Client: A tyrosine sits on a strand of this MIB/HERC2 domain-containing protein from Eumetazoa, in a site it shares with a lysine, an aspartate and a tryptophan-bearing loop. I have a nanobody design for that site.

Target: MAMNLLGTRVVRGQDWEWGNQDGGEGFVGTVAQVGKDKKSPATAQLVYVQWDCGRKHDYRAGKQGKHDLRVFCLTNGGE

Starting nanobody: QVQLVESGGGSVQPGESLRLSCQASGRTFSEISMAWYRQAPGKQRELVARISRAGFIEYGDSAWGRFTISRDNTRNTVYLQMTSLNVEDTAVYYCNGELLLKYSDEGVITYWGRGTQVTVSS

The two are predicted to dock like this:
């Protein structure tokens, strides 16, 4: 499991509201920057995502219980 | 509707500094990702710096650690602080904004300013 969001491959998550910015459901992007939380630790992270389709925008990664993104994780049966 | 107006351009000598400002009209500034682009004569427009609505910063190759972008959402303004200017920084500098629309497949509204001239000459 990736514990460092930077460089993490992501797909749209459960709270996604942004149409096909990502290129469509199941399309992948990469976390290019992770926001520094200068506020309470309860404030969810914001991340800046580079989508494989070419677009870049920032998204909620748990902010106020909202998840725009999910980690893209391919598991090879216990390898 | 958002209008972007640049200011702060002018003529300077190599090694000097300039600060560009871009003021946005309207009430959605805090939701707009802002950028500076430049276009030198005979060259294509290139990214200088981008600052997202959440404050994530990206610099183009031309900035080379000499330029700093920042934003002030209370004044609806984005800045480009330019230091150690050289002749190759001579260009028209353009303010750019991108507003993401929810529930839209292609939903981005793009805004451009008119540009401000920066001239660096000895």

Consultant: All structures and effects here come from computation, not experiment. Numbering runs sequentially along each chain rather than by an antibody scheme. Replacements are always in the binder, and each variant is compared with the working design, the best so far.

Client: Take Ser52Arg with Tyr103Leu. The CDR2 serine rests on target Tyr48 and hydrogen-bonds to target Asp58; the CDR3 tyrosine lies against target Glu17 and hydrogen-bonds to it. Does the variant gain or lose affinity?

Consultant: It loses predicted affinity, and no reliable binding arrangement emerges. Arginine may be too bulky for the serine's place, though either replacement could be responsible.

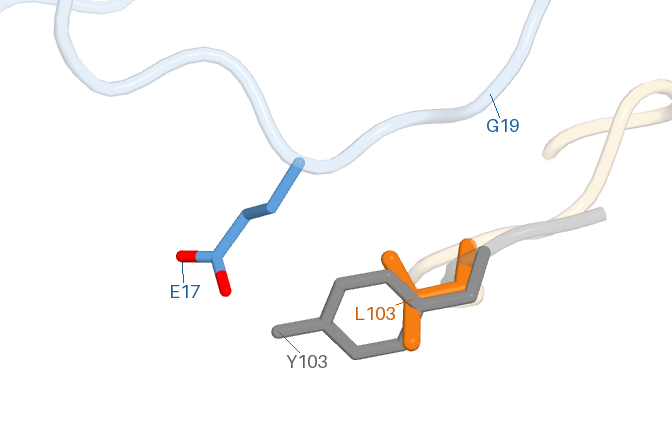
Tyr103Leu beside target Glu17 and Gly19, with the old side chain gray, the new one orange and target residues blue. These views use one predicted model apiece and draw its polar contacts as dashes; the text follows the consensus of the predictions, so the two can differ.

Client: In CDR3, Leu100 touches target Trp18, Gln21 and His57, while Lys102 lies against target Trp18 and salt-bridges to target Glu17. Any benefit from Leu100Ser with Lys102Met?

Consultant: No predicted benefit, no harm. The serine keeps target Trp18 and hydrogen-bonds to target Gln21, and methionine covers the lysine's partners. Binder Asp105 gains a backbone hydrogen bond to target Asn20. The salt bridge seems dispensable here.

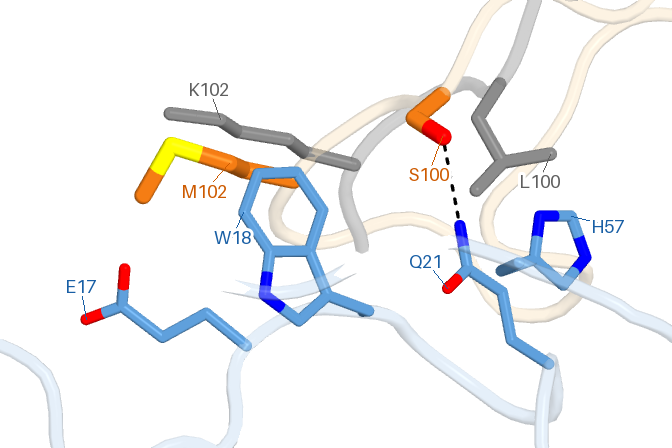
Leu100Ser and Lys102Met with target Glu17, Trp18, Gln21 and His57.

Client: I'm thinking about Arg50Phe with Leu101Arg. Arg50, in CDR2, sits near the like charge of target Lys56, and Leu101 only grazes target Trp18. Worth it?

Consultant: Not for binding; little change is expected. Phenylalanine meets target Tyr48, which also gains a hydrogen bond from binder Glu58, while Arg101 stays peripheral. Binder Ser52 and Ala54 lose some packing, perhaps offsetting the relief from repulsion.

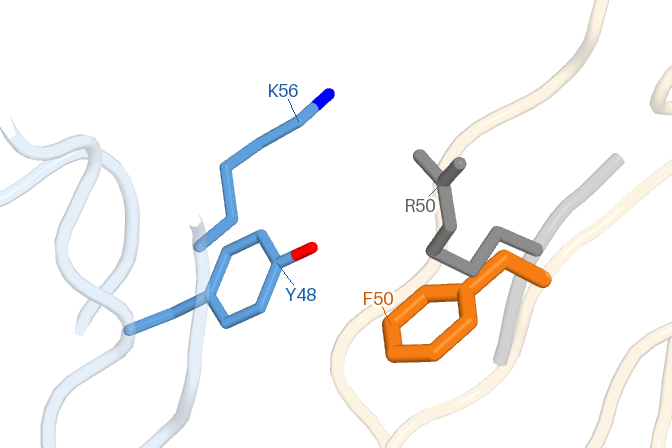
Arg50Phe with target Tyr48 and Lys56.

Client: Which way do Arg53Glu, Ala54Tyr and Lys102Ser shift affinity? Arg53 leans on target Trp18 and salt-bridges to target Asp58, which Ala54's backbone also hydrogen-bonds. Lys102 pairs with target Glu17.

Consultant: Downward, the prediction says, with no dependable placement. Glutamate would face an acidic residue, a plausible cause, although the bulky tyrosine or shortened residue 102 could contribute.

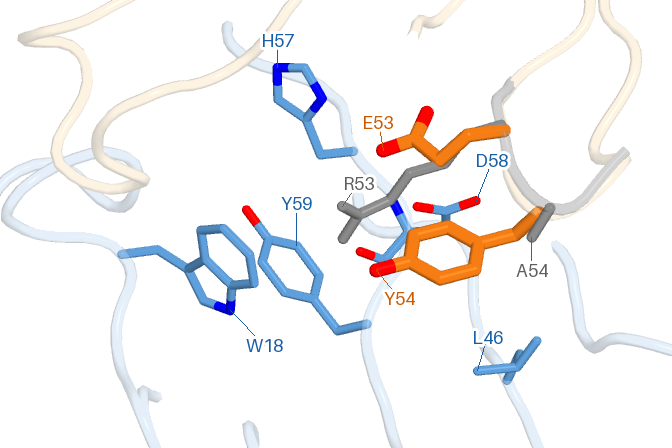
Ala54Tyr and Arg53Glu laid onto the earlier design's pose, near target Trp18, Leu46 and Asp58.

Client: Is binding better after Glu31Asp, Glu58Asp and Ser104Ile? Binder Glu58 packs and pairs with target Lys56. Glu31, in CDR1, has no lasting contact, and Ser104 brushes target Gly19 and Asn20.

Consultant: Not better; predicted binding is about unchanged. The shorter acid keeps the salt bridge without the packing, and the other replacements stay marginal. Binder Asp105 again finds the backbone of target Asn20. Either acid seems to serve at binder position 58.

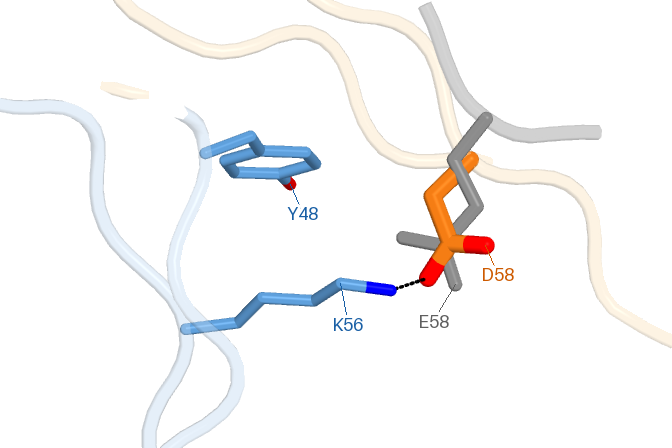
Glu58Asp with target Tyr48 and Lys56.

Client: Are Arg53Lys, Phe56Trp and Leu100Gly likely to be harmful? Arg53 holds target Asp58, and Leu100 touches target Trp18, Gln21 and His57. Phe56, in CDR2, nestles among target Gln33 to Gly35, Leu46 to Tyr48, and Asp58.

Consultant: Yes, likely harmful, and the modelled complex is uncertain. Tryptophan may overfill that patch, lysine lacks arginine's broad hydrogen-bonding head, and glycine has no side chain to pack. These effects can't be separated.

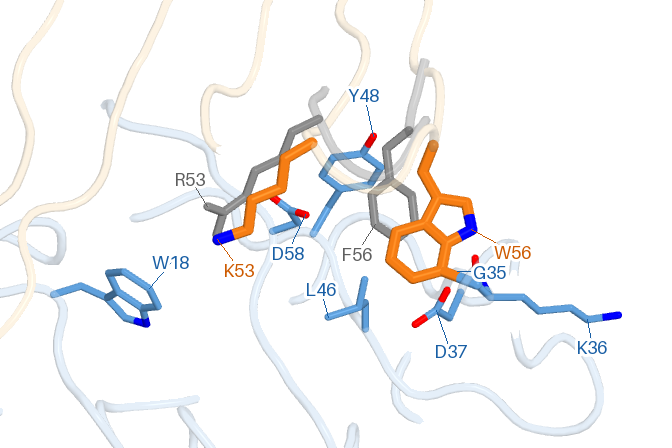
Phe56Trp and Arg53Lys with target Trp18, Gly35, Leu46, Tyr48 and Asp58.

Client: What about Glu58Gln, Glu98His and Tyr103Phe? Those residues respectively pair with target Lys56, skim target His57 and hydrogen-bond to target Glu17. Is affinity gained or lost?

Consultant: Lost, by prediction, and no convincing arrangement appears. Glutamine cannot form the salt bridge to target Lys56, which is one possible explanation among the three replacements.

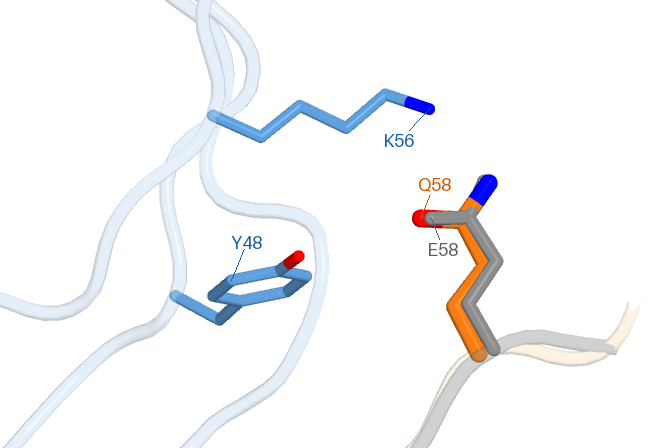
Glu58Gln with target Tyr48 and Lys56.

Client: Any benefit from Arg50Glu, Tyr103Asn and Asp105Pro? Arg50 faces target Lys56, Tyr103 holds target Glu17, and Asp105 hardly reaches target Asn20.

Consultant: Yes, a large predicted benefit, and this becomes the working design. Glu50 salt-bridges to target Lys56 and hydrogen-bonds to target Tyr48. Pro105 makes a backbone hydrogen bond with target Asn20, while Asn103 has no stable contact. Binder Phe56 adds target Thr43, binder Glu58 adds target Tyr48, and Leu100 leaves target Gln21. Turning repulsion into attraction probably helps, since the phenylalanine variant merely broke even, but proline may also steady the loop.

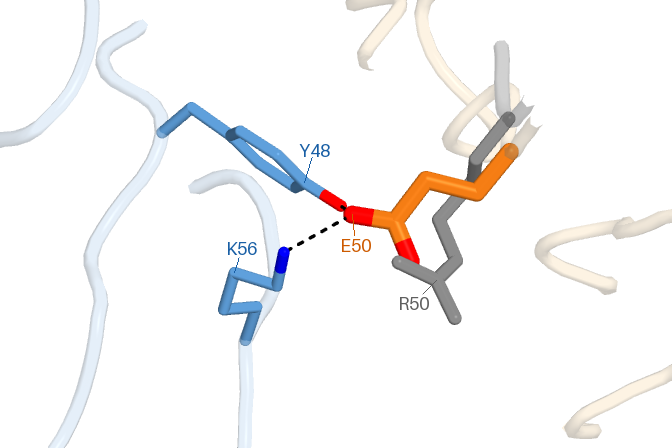
Arg50Glu with target Tyr48 and Lys56.

Client: I'm considering Phe56Leu with Glu106Tyr. Phe56 fills its broad patch around target Val34, Leu46 and Tyr48; Glu106 just brushes target Gln21 and Arg55. Worth it?

Consultant: Probably not; binding is predicted to fall sharply, with no trustworthy placement. The tryptophan variant also fared poorly, so phenylalanine's size and flat ring may fit particularly well, though neither replacement came alone.

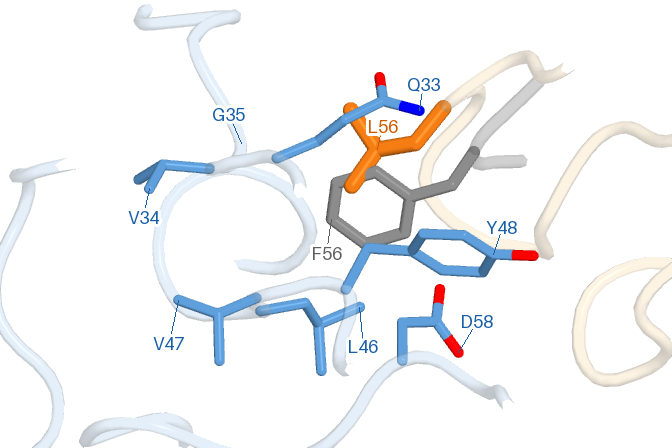
Phe56Leu among target Gln33, Val34, Gly35, Leu46, Val47, Tyr48 and Asp58.

Client: Predict the direction for Ile32Met with Glu58Asp. Ile32, in CDR1, has no regular contact; binder Glu58 lies against target Tyr48 and pairs with target Lys56.

Consultant: Upward; affinity likely rises, and both enter the working design. Aspartate keeps the salt bridge but leaves target Tyr48, and methionine makes no consistent contact. The contacts don't explain the gain, and Glu58Asp was earlier part of a neutral variant.

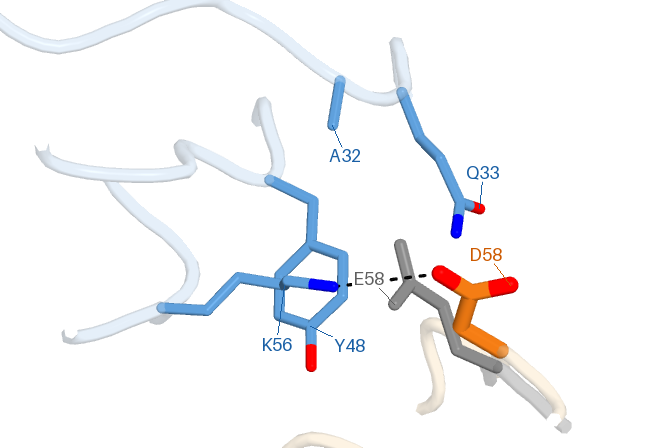
Glu58Asp with target Ala32, Gln33, Tyr48 and Lys56.

Client: Is binding better after Ser52Ile, Leu101Val and Pro105Asn? Ser52 sits against target Tyr48 and hydrogen-bonds to target Asp58, Leu101 skims the target's Trp18 loop, and Pro105 bonds to target Asn20's backbone.

Consultant: No, it's predicted to be much worse, with an unresolved binding arrangement. Isoleucine, like arginine earlier, adds bulk and removes the hydroxyl at position 52. Losing proline's rigidity or branching at 101 could also matter.

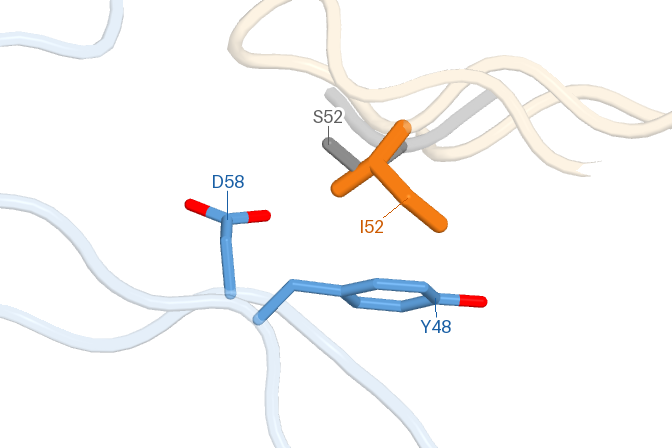
Ser52Ile with target Tyr48 and Asp58.

Client: Would Arg53Leu, Leu100Phe and Gly107Phe harm binding? Arg53 touches target Trp18 and pairs with target Asp58, Leu100 touches target Trp18 and His57, and Gly107's backbone hydrogen-bonds to target Gln21.

Consultant: Yes, likely very harmful; no credible complex is predicted. Leucine cannot keep the salt bridge, and the new rings may crowd CDR3 against the target.

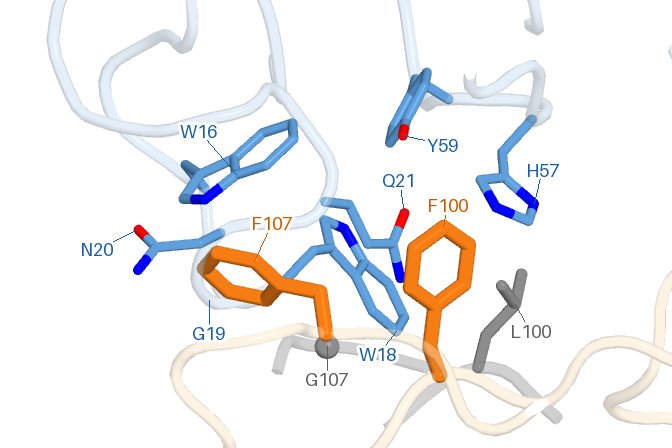
Leu100Phe and Gly107Phe laid onto the earlier design's pose, near target Trp18, Asn20, Gln21 and His57.

Client: Does Leu101Val with Lys102Val gain or lose affinity? Leu101 is at the fringe of target Glu17, Trp18 and Gln21, and Lys102 lies along target Glu17 and Trp18.

Consultant: It loses a great deal of predicted affinity, and its placement is doubtful. Methionine was tolerated at 102, whereas the serine and valine variants suffered, suggesting that length matters more than charge. However, Leu101Val has now appeared in two poor variants.

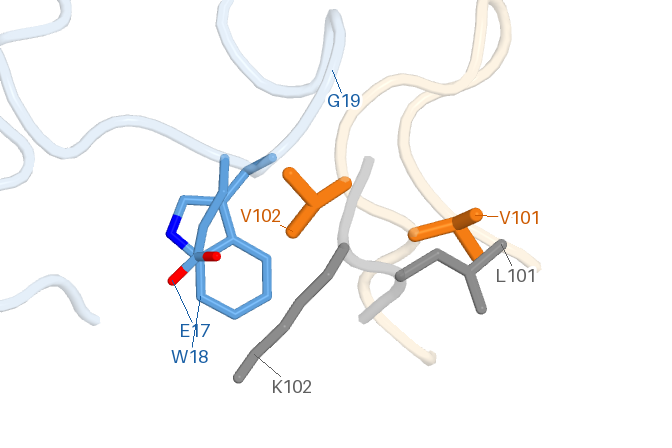
Lys102Val and Leu101Val laid onto the earlier design's pose, near target Glu17, Trp18 and Gly19.

Client: Any benefit from Ser33Gln with Arg53Phe? Ser33, in CDR1, scarcely reaches target His57; Arg53 has its contacts with target Trp18 and Asp58.

Consultant: None; the pair is a predicted liability. Glutamine lies against target Tyr48 and His57 and hydrogen-bonds to target Tyr48 and the backbone of target Lys56. Phenylalanine merely rests on target Asp58. The lost salt bridge probably outweighs the additions, consistent with every variant replacing Arg53.

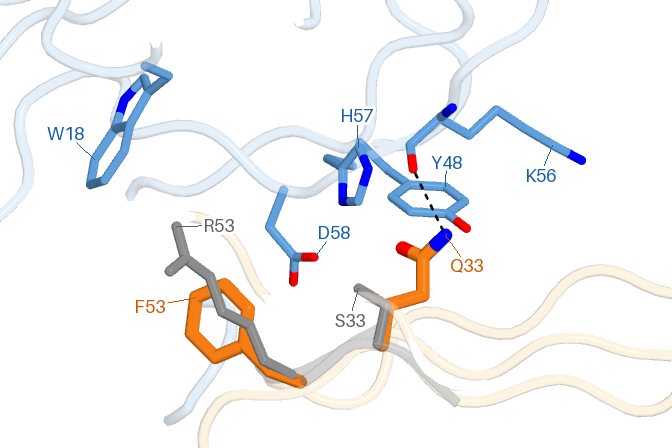
Ser33Gln and Arg53Phe with target Trp18, Tyr48, Lys56, His57 and Asp58.

Client: Is Leu100Ser with Leu101Phe worth it? Leu100 touches target Trp18 and His57, and Leu101 only skims the Trp18 loop.

Consultant: Probably not; binding is predicted to fall. Serine again keeps target Trp18 and hydrogen-bonds to target Gln21, leaving target His57, while phenylalanine stays peripheral. Binder Phe56 loses target Thr43, though small contacts appear elsewhere. Leu100Ser was tolerated before, so the phenylalanine or the changed background may be responsible.

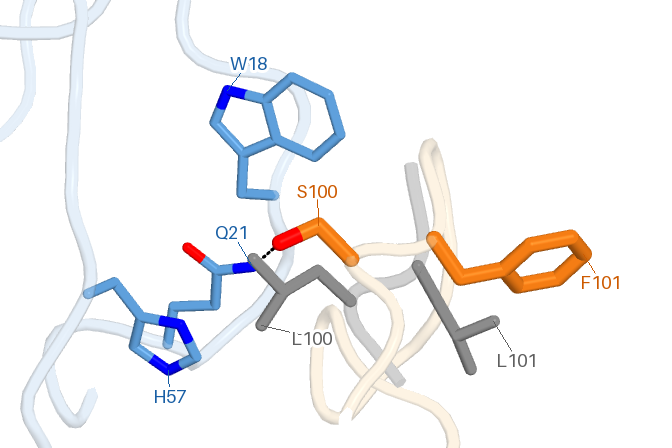
Leu100Ser and Leu101Phe with target Trp18, Gln21 and His57.

Client: Which way do Ala54Asn and Gly107Ile move affinity? The old residues use their backbones to hydrogen-bond to target Asp58 and Gln21, respectively.

Consultant: Downward; affinity likely drops steeply. Asparagine adds packing against target Leu46 and Asp58, and another hydrogen bond to the latter. Isoleucine touches target Gln21 but loses the backbone bond. Binder Pro105's bond to target Asn20 also goes, as does binder Phe56's contact with target Thr43. Bulk at 107 may displace the loop, which would fit the Gly107Phe variant too.

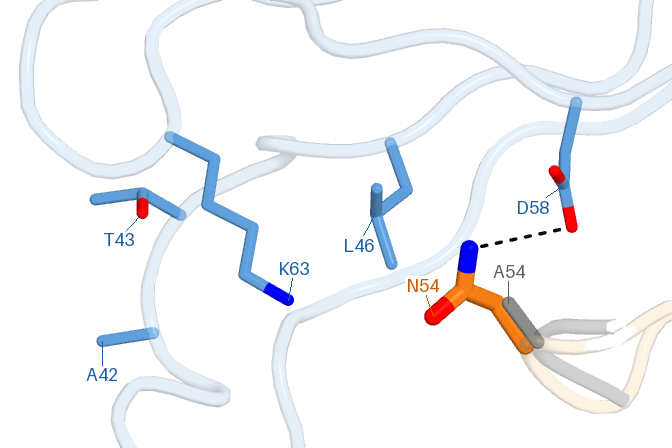
Ala54Asn with target Ala42, Thr43, Leu46, Asp58 and Lys63.

Client: Is binding better after Glu31Asp, Ser33Gln and Ser104Thr? Glu31 has no lasting contact, Ser33 grazes target His57, and Ser104 brushes target Trp18, Gly19 and Asn20.

Consultant: Better, yes, by prediction, and all three are kept. Glutamine again engages target Tyr48, His57 and the Lys56 backbone, this time with binder Arg53 intact. Asp31 and Thr104 remain marginal, so the glutamine's longer, polar side chain is the likeliest contributor, though it isn't isolated.

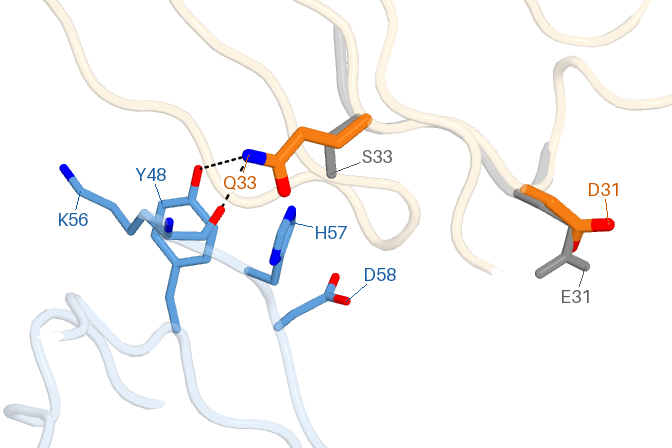
Ser33Gln and Glu31Asp with target Tyr48, Lys56, His57 and Asp58.

Client: Which design is best overall?

Consultant: That last variant, predicted to bind far better than the start, with a confidently modelled interface. It carries Glu31Asp, Ile32Met, Ser33Gln, Arg50Glu, Glu58Asp, Tyr103Asn, Ser104Thr and Asp105Pro.

Final nanobody: QVQLVESGGGSVQPGESLRLSCQASGRTFSDMQMAWYRQAPGKQRELVAEISRAGFIDYGDSAWGRFTISRDNTRNTVYLQMTSLNVEDTAVYYCNGELLLKNTPEGVITYWGRGTQVTVSS

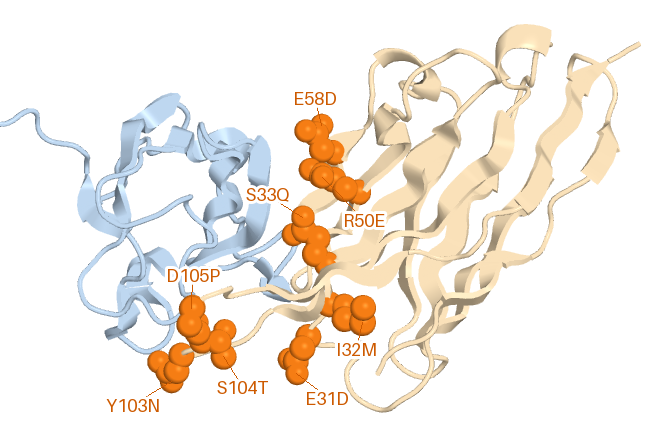
The whole final complex, with the target pale blue, the binder pale orange and side chains that differ from the start as orange spheres.

Client: So what does this target want from a binder?

Consultant: The predictions favor an interface carried mainly by CDR2: acids at binder 50 and 58 facing target Lys56, a small hydroxyl at 52 and arginine at 53 for target Asp58, and phenylalanine at 56 on the patch around target Val34, Leu46 and Tyr48. From CDR1, they favor glutamine at 33 reaching target Tyr48 and His57. In CDR3, they favor a long side chain at 102 along target Glu17 and Trp18, with Asn103, Pro105 and Gly107 making backbone hydrogen bonds to that target loop.

They argue against positive charge near target Lys56, replacing binder Arg53, resizing binder Phe56, bulk at 52, 54 or 107, and valine at 101 or 102. Because the replacements came in groups, each preference is an inference.